Q: The target is an OmpR/PhoB-type domain-containing protein from Bacillota.

Target sequence: MKELLARIRAMTRETTAGQDSILRVGNVRLNRATNELSSPDGSFHLTNKEFQMMEYLMSHPKHLISTERFMEKIWGFDSKAEINVVWVYISYLRKKLEALDADVQIKAARNAGYFLEVKA

Starting minibinder: QSLIEIQTRRANRIIEEAERAGPSNEEIAENAKTLLRILRRIKAEENGEEVEEEDDALAGFSVDDAAWMLKDLRAALAEALAEAAEELSQ

A model of the two together, with the target as the first chain:
Amino acid sequence: MKELLARIRAMTRETTAGQDSILRVGNVRLNRATNELSSPDGSFHLTNKEFQMMEYLMSHPKHLISTERFMEKIWGFDSKAEINVVWVYISYLRKKLEALDADVQIKAARNAGYFLEVKA
Amino acid sequence: QSLIEIQTRRANRIIEEAERAGPSNEEIAENAKTLLRILRRIKAEENGEEVEEEDDALAGFSVDDAAWMLKDLRAALAEALAEAAEELSQ
């Protein structure tokens, strides 16, 4: 019983932390407790990789994150990078941001990586 | 002709344009090659063919997903070409 209660408290702790569980950039919100990306126009539940990438971008708005840094942080050594999976997931996130009518965009810095910015 | 074939030809053109424009566009060409692998997997699934093990991570993509990814890649190439043209105009 005690171990079960501790697990339940750990599972719910992030929702009780309030505002620290929600990242906000522009009109977009990311709920760290539920993996939901939302705007006034809707929401998506992100997969684990999508969530980790979007969280990384939203935690460092305007800061360039290299393709290699994404690969190391999110995929590690178990990914044999014959496939550019970073770009695949960036494309998915861009598609979802468009569907949300987001006022943020993921920009590429040529030959370097990606960063999140609020559209002009 | 099928939507897969159309997107395949467009992805090959992006590779050619990126490679011709110089080594600074290698990432665009590599992304286009990844898109070609996605299209190959979609076609194999439509035809009921076996899929190569290295392409297992590409399951679940649709033609609409591939079209969106191509749109994203064409925008990246257009931006790269515009930057190159601006540099040459100095």
């Amino acid at each position: 019983m005690k171990e079960l209660l501790a697990r339940i408290r750990a599972m719910t702790r992030e929702t009780t932390a309030g505002q620290d569980s929600i990242l906000r950039v522009g009109n977009v919100r990311l709920n760290r407790a539920t993996n939901e990306l939302s705007s006034p126009d809707g929401s998506f539940h992100l997969t684990n990789k999508e969530f980790q990438m979007m969280e990384y971008l939203m935690s460092h708005p305007k800061h360039l994150i290299s393709t290699e840094r994404f690969m190391e942080k999110i995929w590690g050594f178990d990914s044999k990078a014959e496939i550019n999976v970073v770009w695949v997931y960036i494309s998915y996130l861009r598609k979802k941001l468009e569907a949300l009518d987001a006022d943020v965009q993921i920009k590429a810095a040529r030959n370097a990586g990606y960063f999140l910015e609020v559209k002009a | 002709q099928s939507l897969i074939e159309i997107q395949t030809r467009r992805a090959n053109r992006i590779i050619e344009e990126a490679e011709r424009a110089g080594p600074s566009n290698e990432e665009i060409a590599e992304n286009a090659k990844t898109l070609l692998r996605i299209l190959r997997r979609i076609k194999a699934e439509e035809n009921g063919e076996e899929v190569e093990e290295e392409d297992d991570a590409l399951a679940g993509f649709s033609v609409d997903d591939a079209a969106w990814m191509l749109k994203d890649l064409r925008a990246a190439l257009a931006e790269a070409l515009a930057e190159a043209a601006e540099e040459l105009s100095q």

A: Every structure and outcome here is a computed prediction, not a laboratory measurement.

Q: The first round makes N25K and F61L in the binder's loops. Asn25 grazes the target's Arg110 and Asn111, and Phe61 rests on its Val88 and Tyr92. What does the pair do to binding?

A: It greatly impairs predicted binding relative to the start, and the binder can no longer be placed reliably. Leucine may cover that patch less well than an aromatic ring, but either mutation could be responsible.

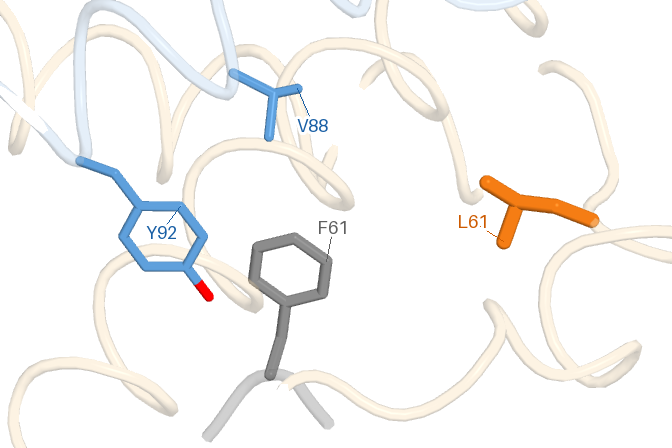
F61L overlaid on the earlier pose by target Val88 and Tyr92, with the old side chain gray, the new one orange and target residues blue. Only one of the repeated predictions is pictured each time, with dashes for its possible hydrogen bonds; some don't hold up in repeat predictions, and the text doesn't count them.

Q: What consequence do E79R and A84G have? Both sit in the binder's third helix, without steady target contact.

A: Predicted binding becomes much weaker, with no dependable pose. The contacts don't explain this, though glycine may destabilize the helix.

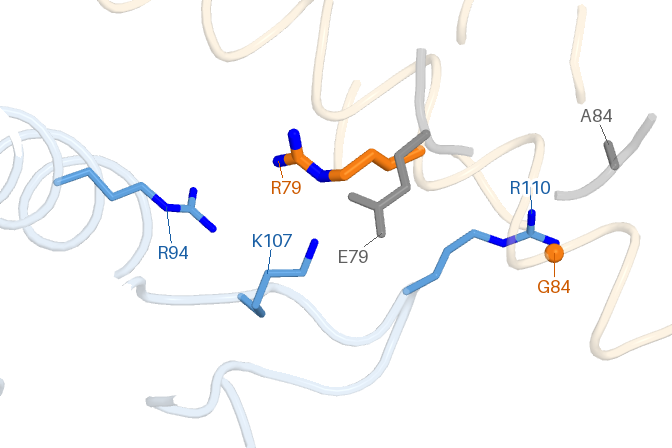
E79R and A84G overlaid on the earlier pose, with target Arg94, Lys107 and Arg110.

Q: N25F and F61Y revisit the loop positions beside the target's Arg110 and its Val88 and Tyr92 patch. Do they raise binding?

A: They do in the prediction, and both are carried forward. Phe25 lies against Arg110 and Tyr61 keeps both partners, although binder Met69 loses contact with target Ser91. An aromatic face may suit the arginine's flat, charged group, but this round cannot separate the mutations.

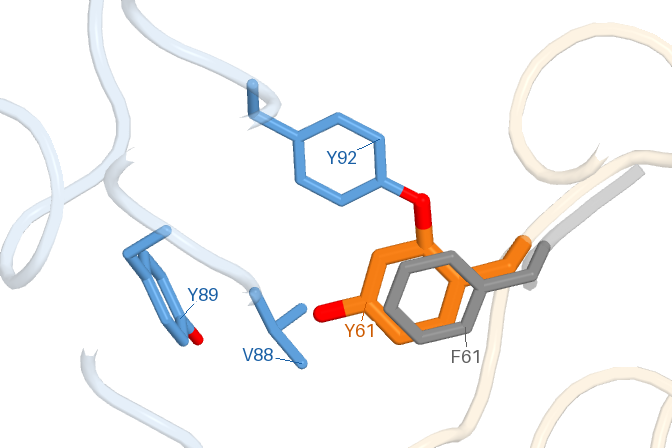
F61Y with target Val88, Tyr89 and Tyr92.

Q: Binder Phe25 and third-helix Ala80 both lean on target Arg110. Do F25D and A80Q improve or worsen binding?

A: They are predicted to worsen it sharply against the best design so far. Gln80 still meets Arg110, but Asp25 finds no lasting partner despite its complementary charge, and binder Trp68 leaves target Ser91. Losing the ring or crowding position 80 could be the cause.

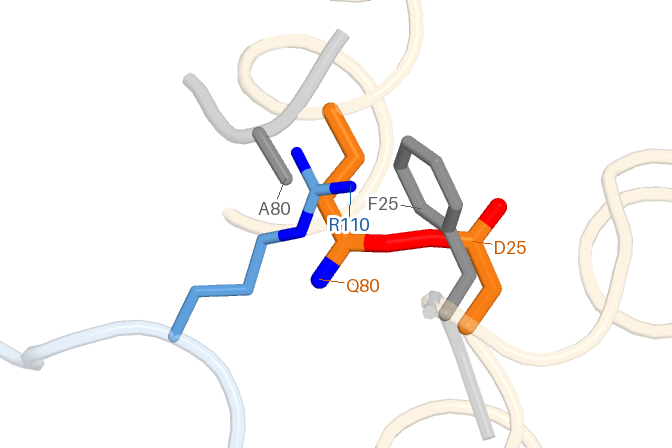
A80Q and F25D with target Arg110.

Q: Trp68, in the binder's third helix, contacts target Ser91, Arg94, Lys95 and Glu98, hydrogen bonding to the last. Verdict on W68F?

A: Strongly detrimental in the prediction, with no convincing placement. Phenylalanine is smaller and cannot donate a hydrogen bond, so it may suit these polar surroundings poorly.

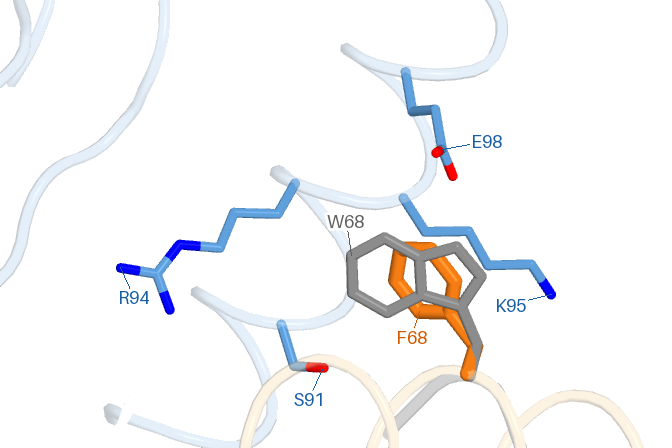
W68F overlaid on the earlier pose, with target Ser91, Arg94, Lys95 and Glu98.

Q: Leu35, in the binder's second helix, sits against target Trp87. What does L35M do?

A: It severely impairs modelled binding and leaves the pose uncertain. Both residues are hydrophobic, so leucine's branched shape probably fits the ring better than a longer, flexible chain.

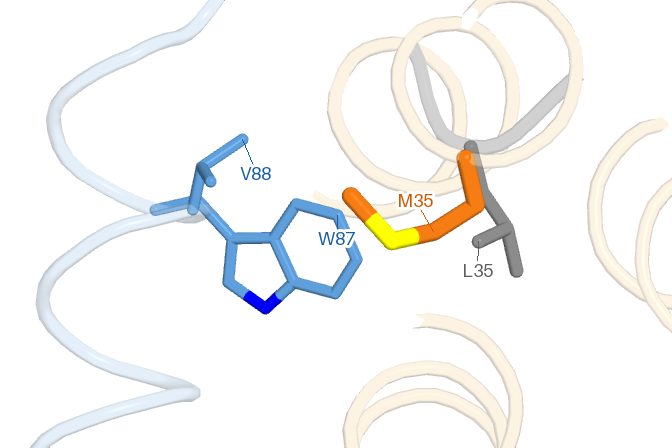
L35M overlaid on the earlier pose, with target Trp87 and Val88.

Q: What follows from R37D with A57Y? The binder's second-helix Arg37 brushes target Glu82 and Ile83, while its loop residue Ala57 has no steady partner.

A: Expected binding becomes far weaker, and no reliable arrangement emerges. Asp37 might repel Glu82, or the tyrosine might be too bulky.

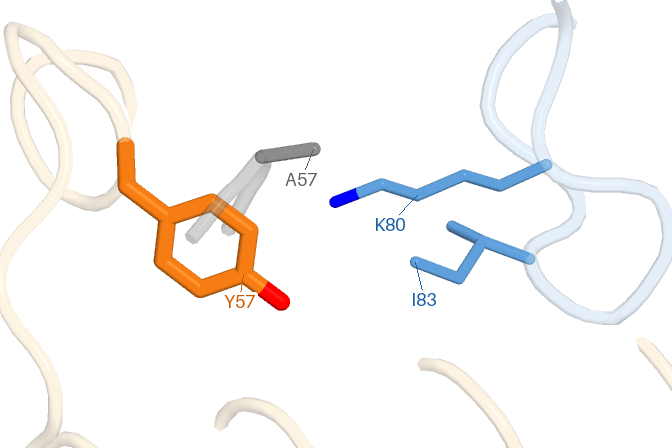
A57Y overlaid on the earlier pose, with target Lys80 and Ile83.

Q: Does A80K, replacing the binder's small side chain against target Arg110, raise binding?

A: It doesn't; it lowers predicted binding substantially. Lys80 puts a positive charge beside Arg110, and binder Ser24 and Glu27 lose their hydrogen bonds to target Asn111. Repulsion is a likely cause, and size may also matter, given the round with glutamine here.

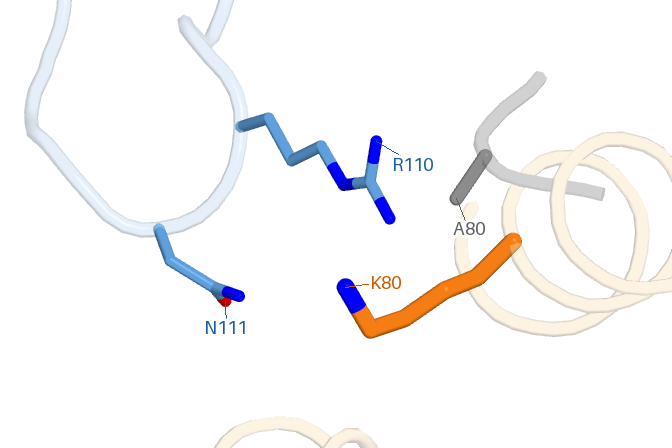
A80K with target Arg110 and Asn111.

Q: Lys71, in the binder's third helix, forms a salt bridge with target Glu98. Does K71F improve or worsen binding?

A: It greatly worsens computed binding, leaving no trustworthy pose. Phenylalanine cannot pair with the glutamate's charge, which plausibly accounts for the loss.

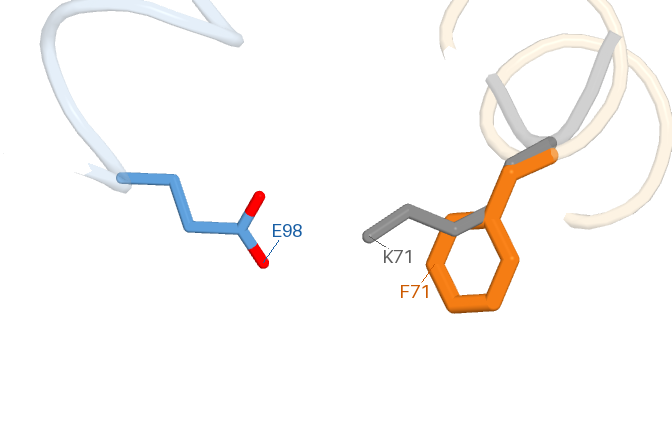
K71F overlaid on the earlier pose, with target Glu98.

Q: Verdict on E54W with W68Y? The binder's loop residue Glu54 skims target Lys80 and Ile83, and its Trp68 lies along the target helix from Ser91 to Glu98.

A: About neutral in the prediction, so neither is kept. Trp54 makes no stable contact, while Tyr68 rests on Arg94 and Lys95. Its hydroxyl may suit this polar site better than phenylalanine's bare ring, but no hydrogen bond appears, and E54W complicates the comparison.

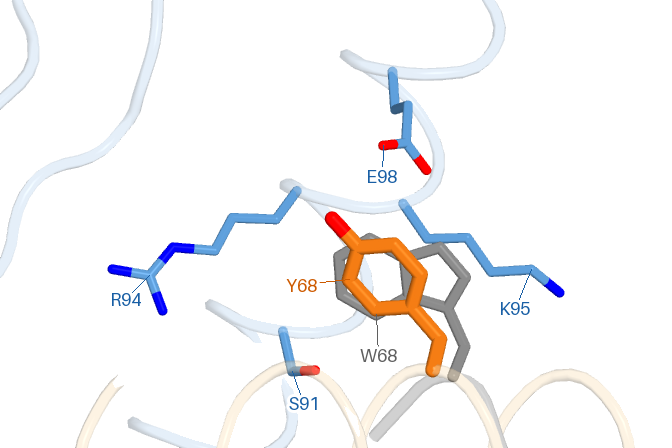
W68Y with target Ser91, Arg94, Lys95 and Glu98.

Q: Binder Leu73 presses on target Trp87 from the third helix. Explain what L73F does.

A: It badly impairs predicted binding, and the binder has no clear placement. The space beside Trp87 may be too tight for a rigid ring.

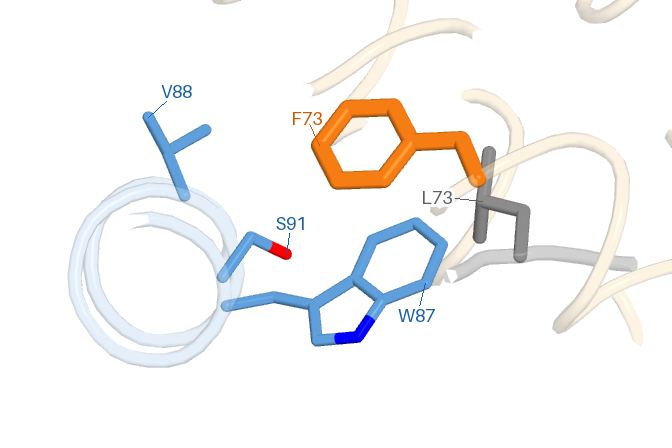
L73F with target Trp87, Val88 and Ser91.

Q: Neither Glu30, in the binder's second helix, nor its loop residue Ala57 steadily touches the target. What consequence do E30G and A57D have?

A: Predicted binding becomes stronger, and both join the best design so far. Gly30 only grazes target Asn84, whereas Asp57 hydrogen bonds to target Trp75 and Tyr89 and nestles against Val85 and Tyr89. A short carboxylate accepting bonds from those two side chains is a plausible reason, though neither mutation is tested alone.

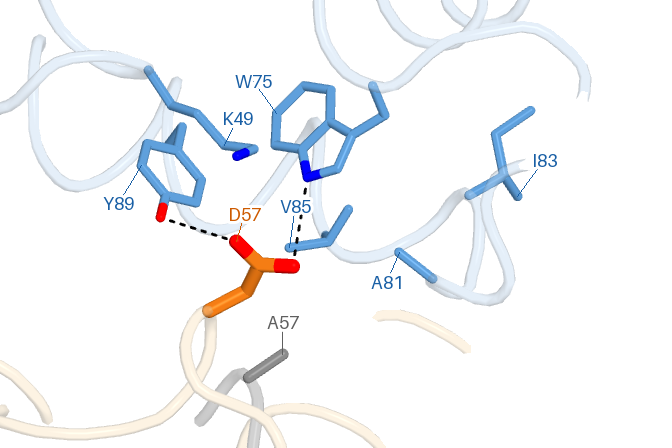
A57D with target Lys49, Trp75, Val85 and Tyr89.

Q: Ile38, in the binder's second helix, sits against target Val88. Does I38V raise binding?

A: It does, by a large predicted margin, and it is kept. Val38 only just reaches Val88, while binder Trp68 gains a hydrogen bond to the backbone of target Ser91. Trimming one carbon may let the neighboring interface settle more favorably.

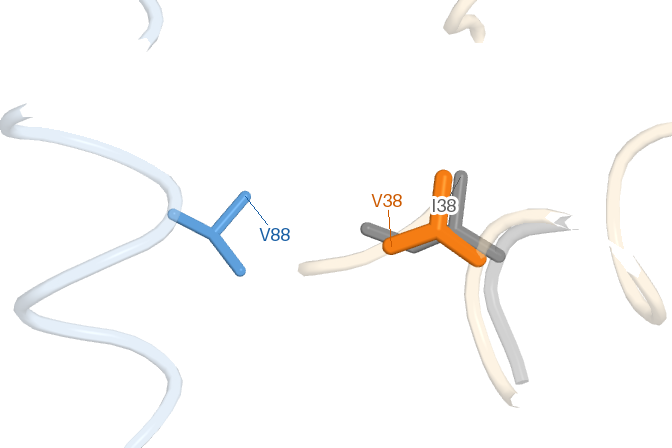
I38V with target Val88.

Q: The binder's loop residue Ser24 makes backbone hydrogen bonds with target Arg110 and Asn111. Is binding better or worse with S24Y?

A: Worse, as modelled. Tyr24 touches both only lightly and the bonds disappear, although binder Glu27 gains packing against Asn111. The large ring probably hinders the loop's close approach.

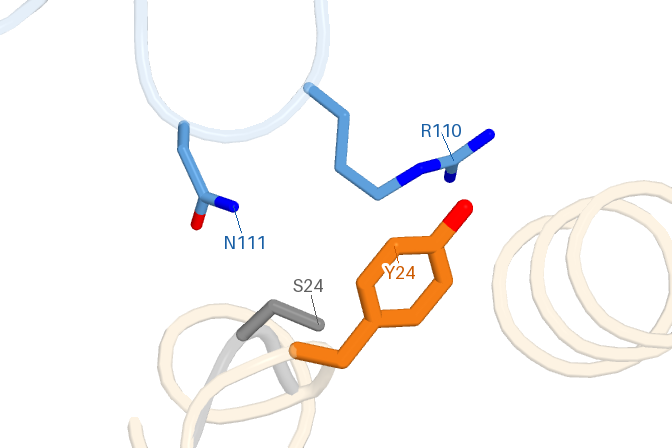
S24Y with target Arg110 and Asn111.

Q: Verdict on Y61F, restoring the binder's original residue against target Val88 and Tyr92?

A: Predicted to be roughly neutral, so Tyr61 stays. Phenylalanine keeps the same partners, making the hydroxyl look dispensable. This suggests N25F mattered more in their shared round, although the surrounding design has since changed.

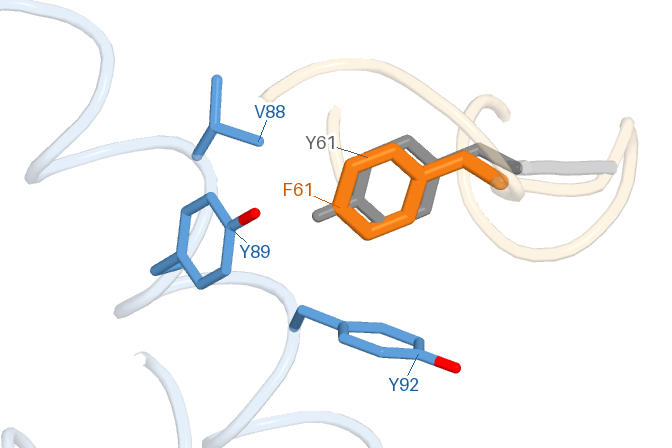
Y61F with target Val88, Tyr89 and Tyr92.

Q: What does Y61F do together with D65V? Like Tyr61, the binder's third-helix Asp65 contacts target Tyr92, and it also forms a salt bridge with target Lys95.

A: The pair strongly impairs expected binding. Phe61 keeps its contacts and Val65 touches both Tyr92 and Lys95, but the salt bridge is gone. Binder Asp57 also loses target Tyr89, and binder Trp68 swaps its hydrogen bond from Ser91 to Glu98. Since Y61F alone is about neutral, D65V is the likely cause, probably through the lost charge.

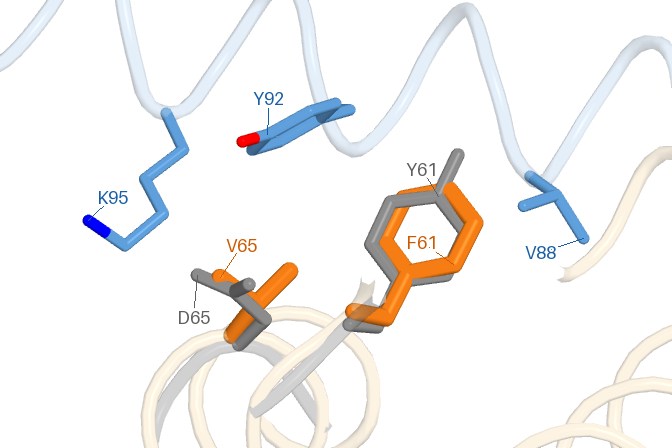
Y61F and D65V with target Val88, Tyr92 and Lys95.

Q: Glu83, in the binder's third helix, pairs with the charge of target Arg110. What consequence does E83D have?

A: Essentially none for predicted binding, so Glu83 remains. Asp83 preserves the salt bridge, though binder Ser24 loses its backbone bond to Arg110. Charge seems to matter more than length here.

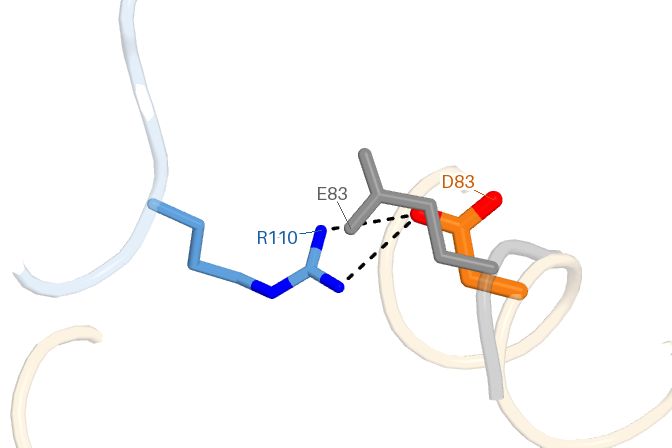
E83D with target Arg110.

Q: Which design is best overall?

A: The one carrying N25F, E30G, I38V, A57D and F61Y. It is predicted to bind far better than the start, with a confidently modelled interface.

Final sequence: QSLIEIQTRRANRIIEEAERAGPSFEEIAGNAKTLLRVLRRIKAEENGEEVEEEDDDLAGYSVDDAAWMLKDLRAALAEALAEAAEELSQ

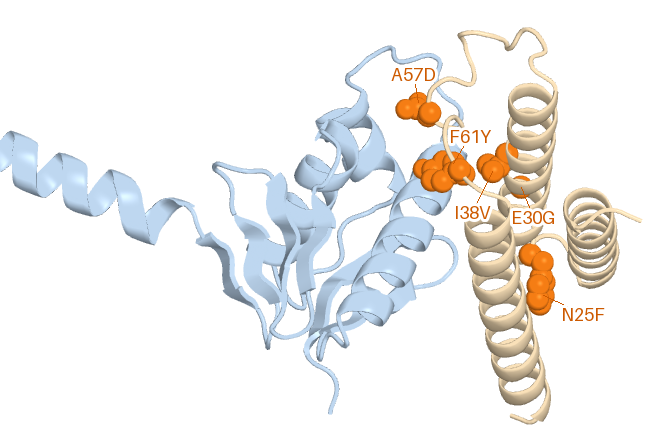
The final complex, with the target pale blue, the binder pale orange and side chains that differ from the start as orange spheres.

Q: What does this target want from a binder?

A: The predictions favor a closely fitted hydrophobic center. Binder Leu35, Met69 and Leu73 meet target Trp87, and either tyrosine or phenylalanine at binder position 61 covers target Val88 and Tyr92. Valine is preferred to isoleucine at binder position 38. Binder Trp68 lies along target Arg94, Lys95 and Glu98, with tyrosine a possible substitute.

Around that center, they favor complementary charges: binder Asp64 and Asp65 for target Lys95, Asp72 for Arg94, Arg37 for Glu82, and either acid at position 83 for Arg110. Binder Asp57 pairs with target Lys49 in the final model while hydrogen bonding to Trp75 and Tyr89. Near target Arg110, the binder's small Ser24 and Ala80 are preferred. Its Phe25 and Lys71 also look worth retaining, though neither is among the final model's main contacts.

The predictions argue against reshaping the leucines beside target Trp87, bringing positive charge close to target Arg110, adding bulk at binder position 24, putting phenylalanine at 68, or trading the charges at 65 and 71 for hydrophobic side chains.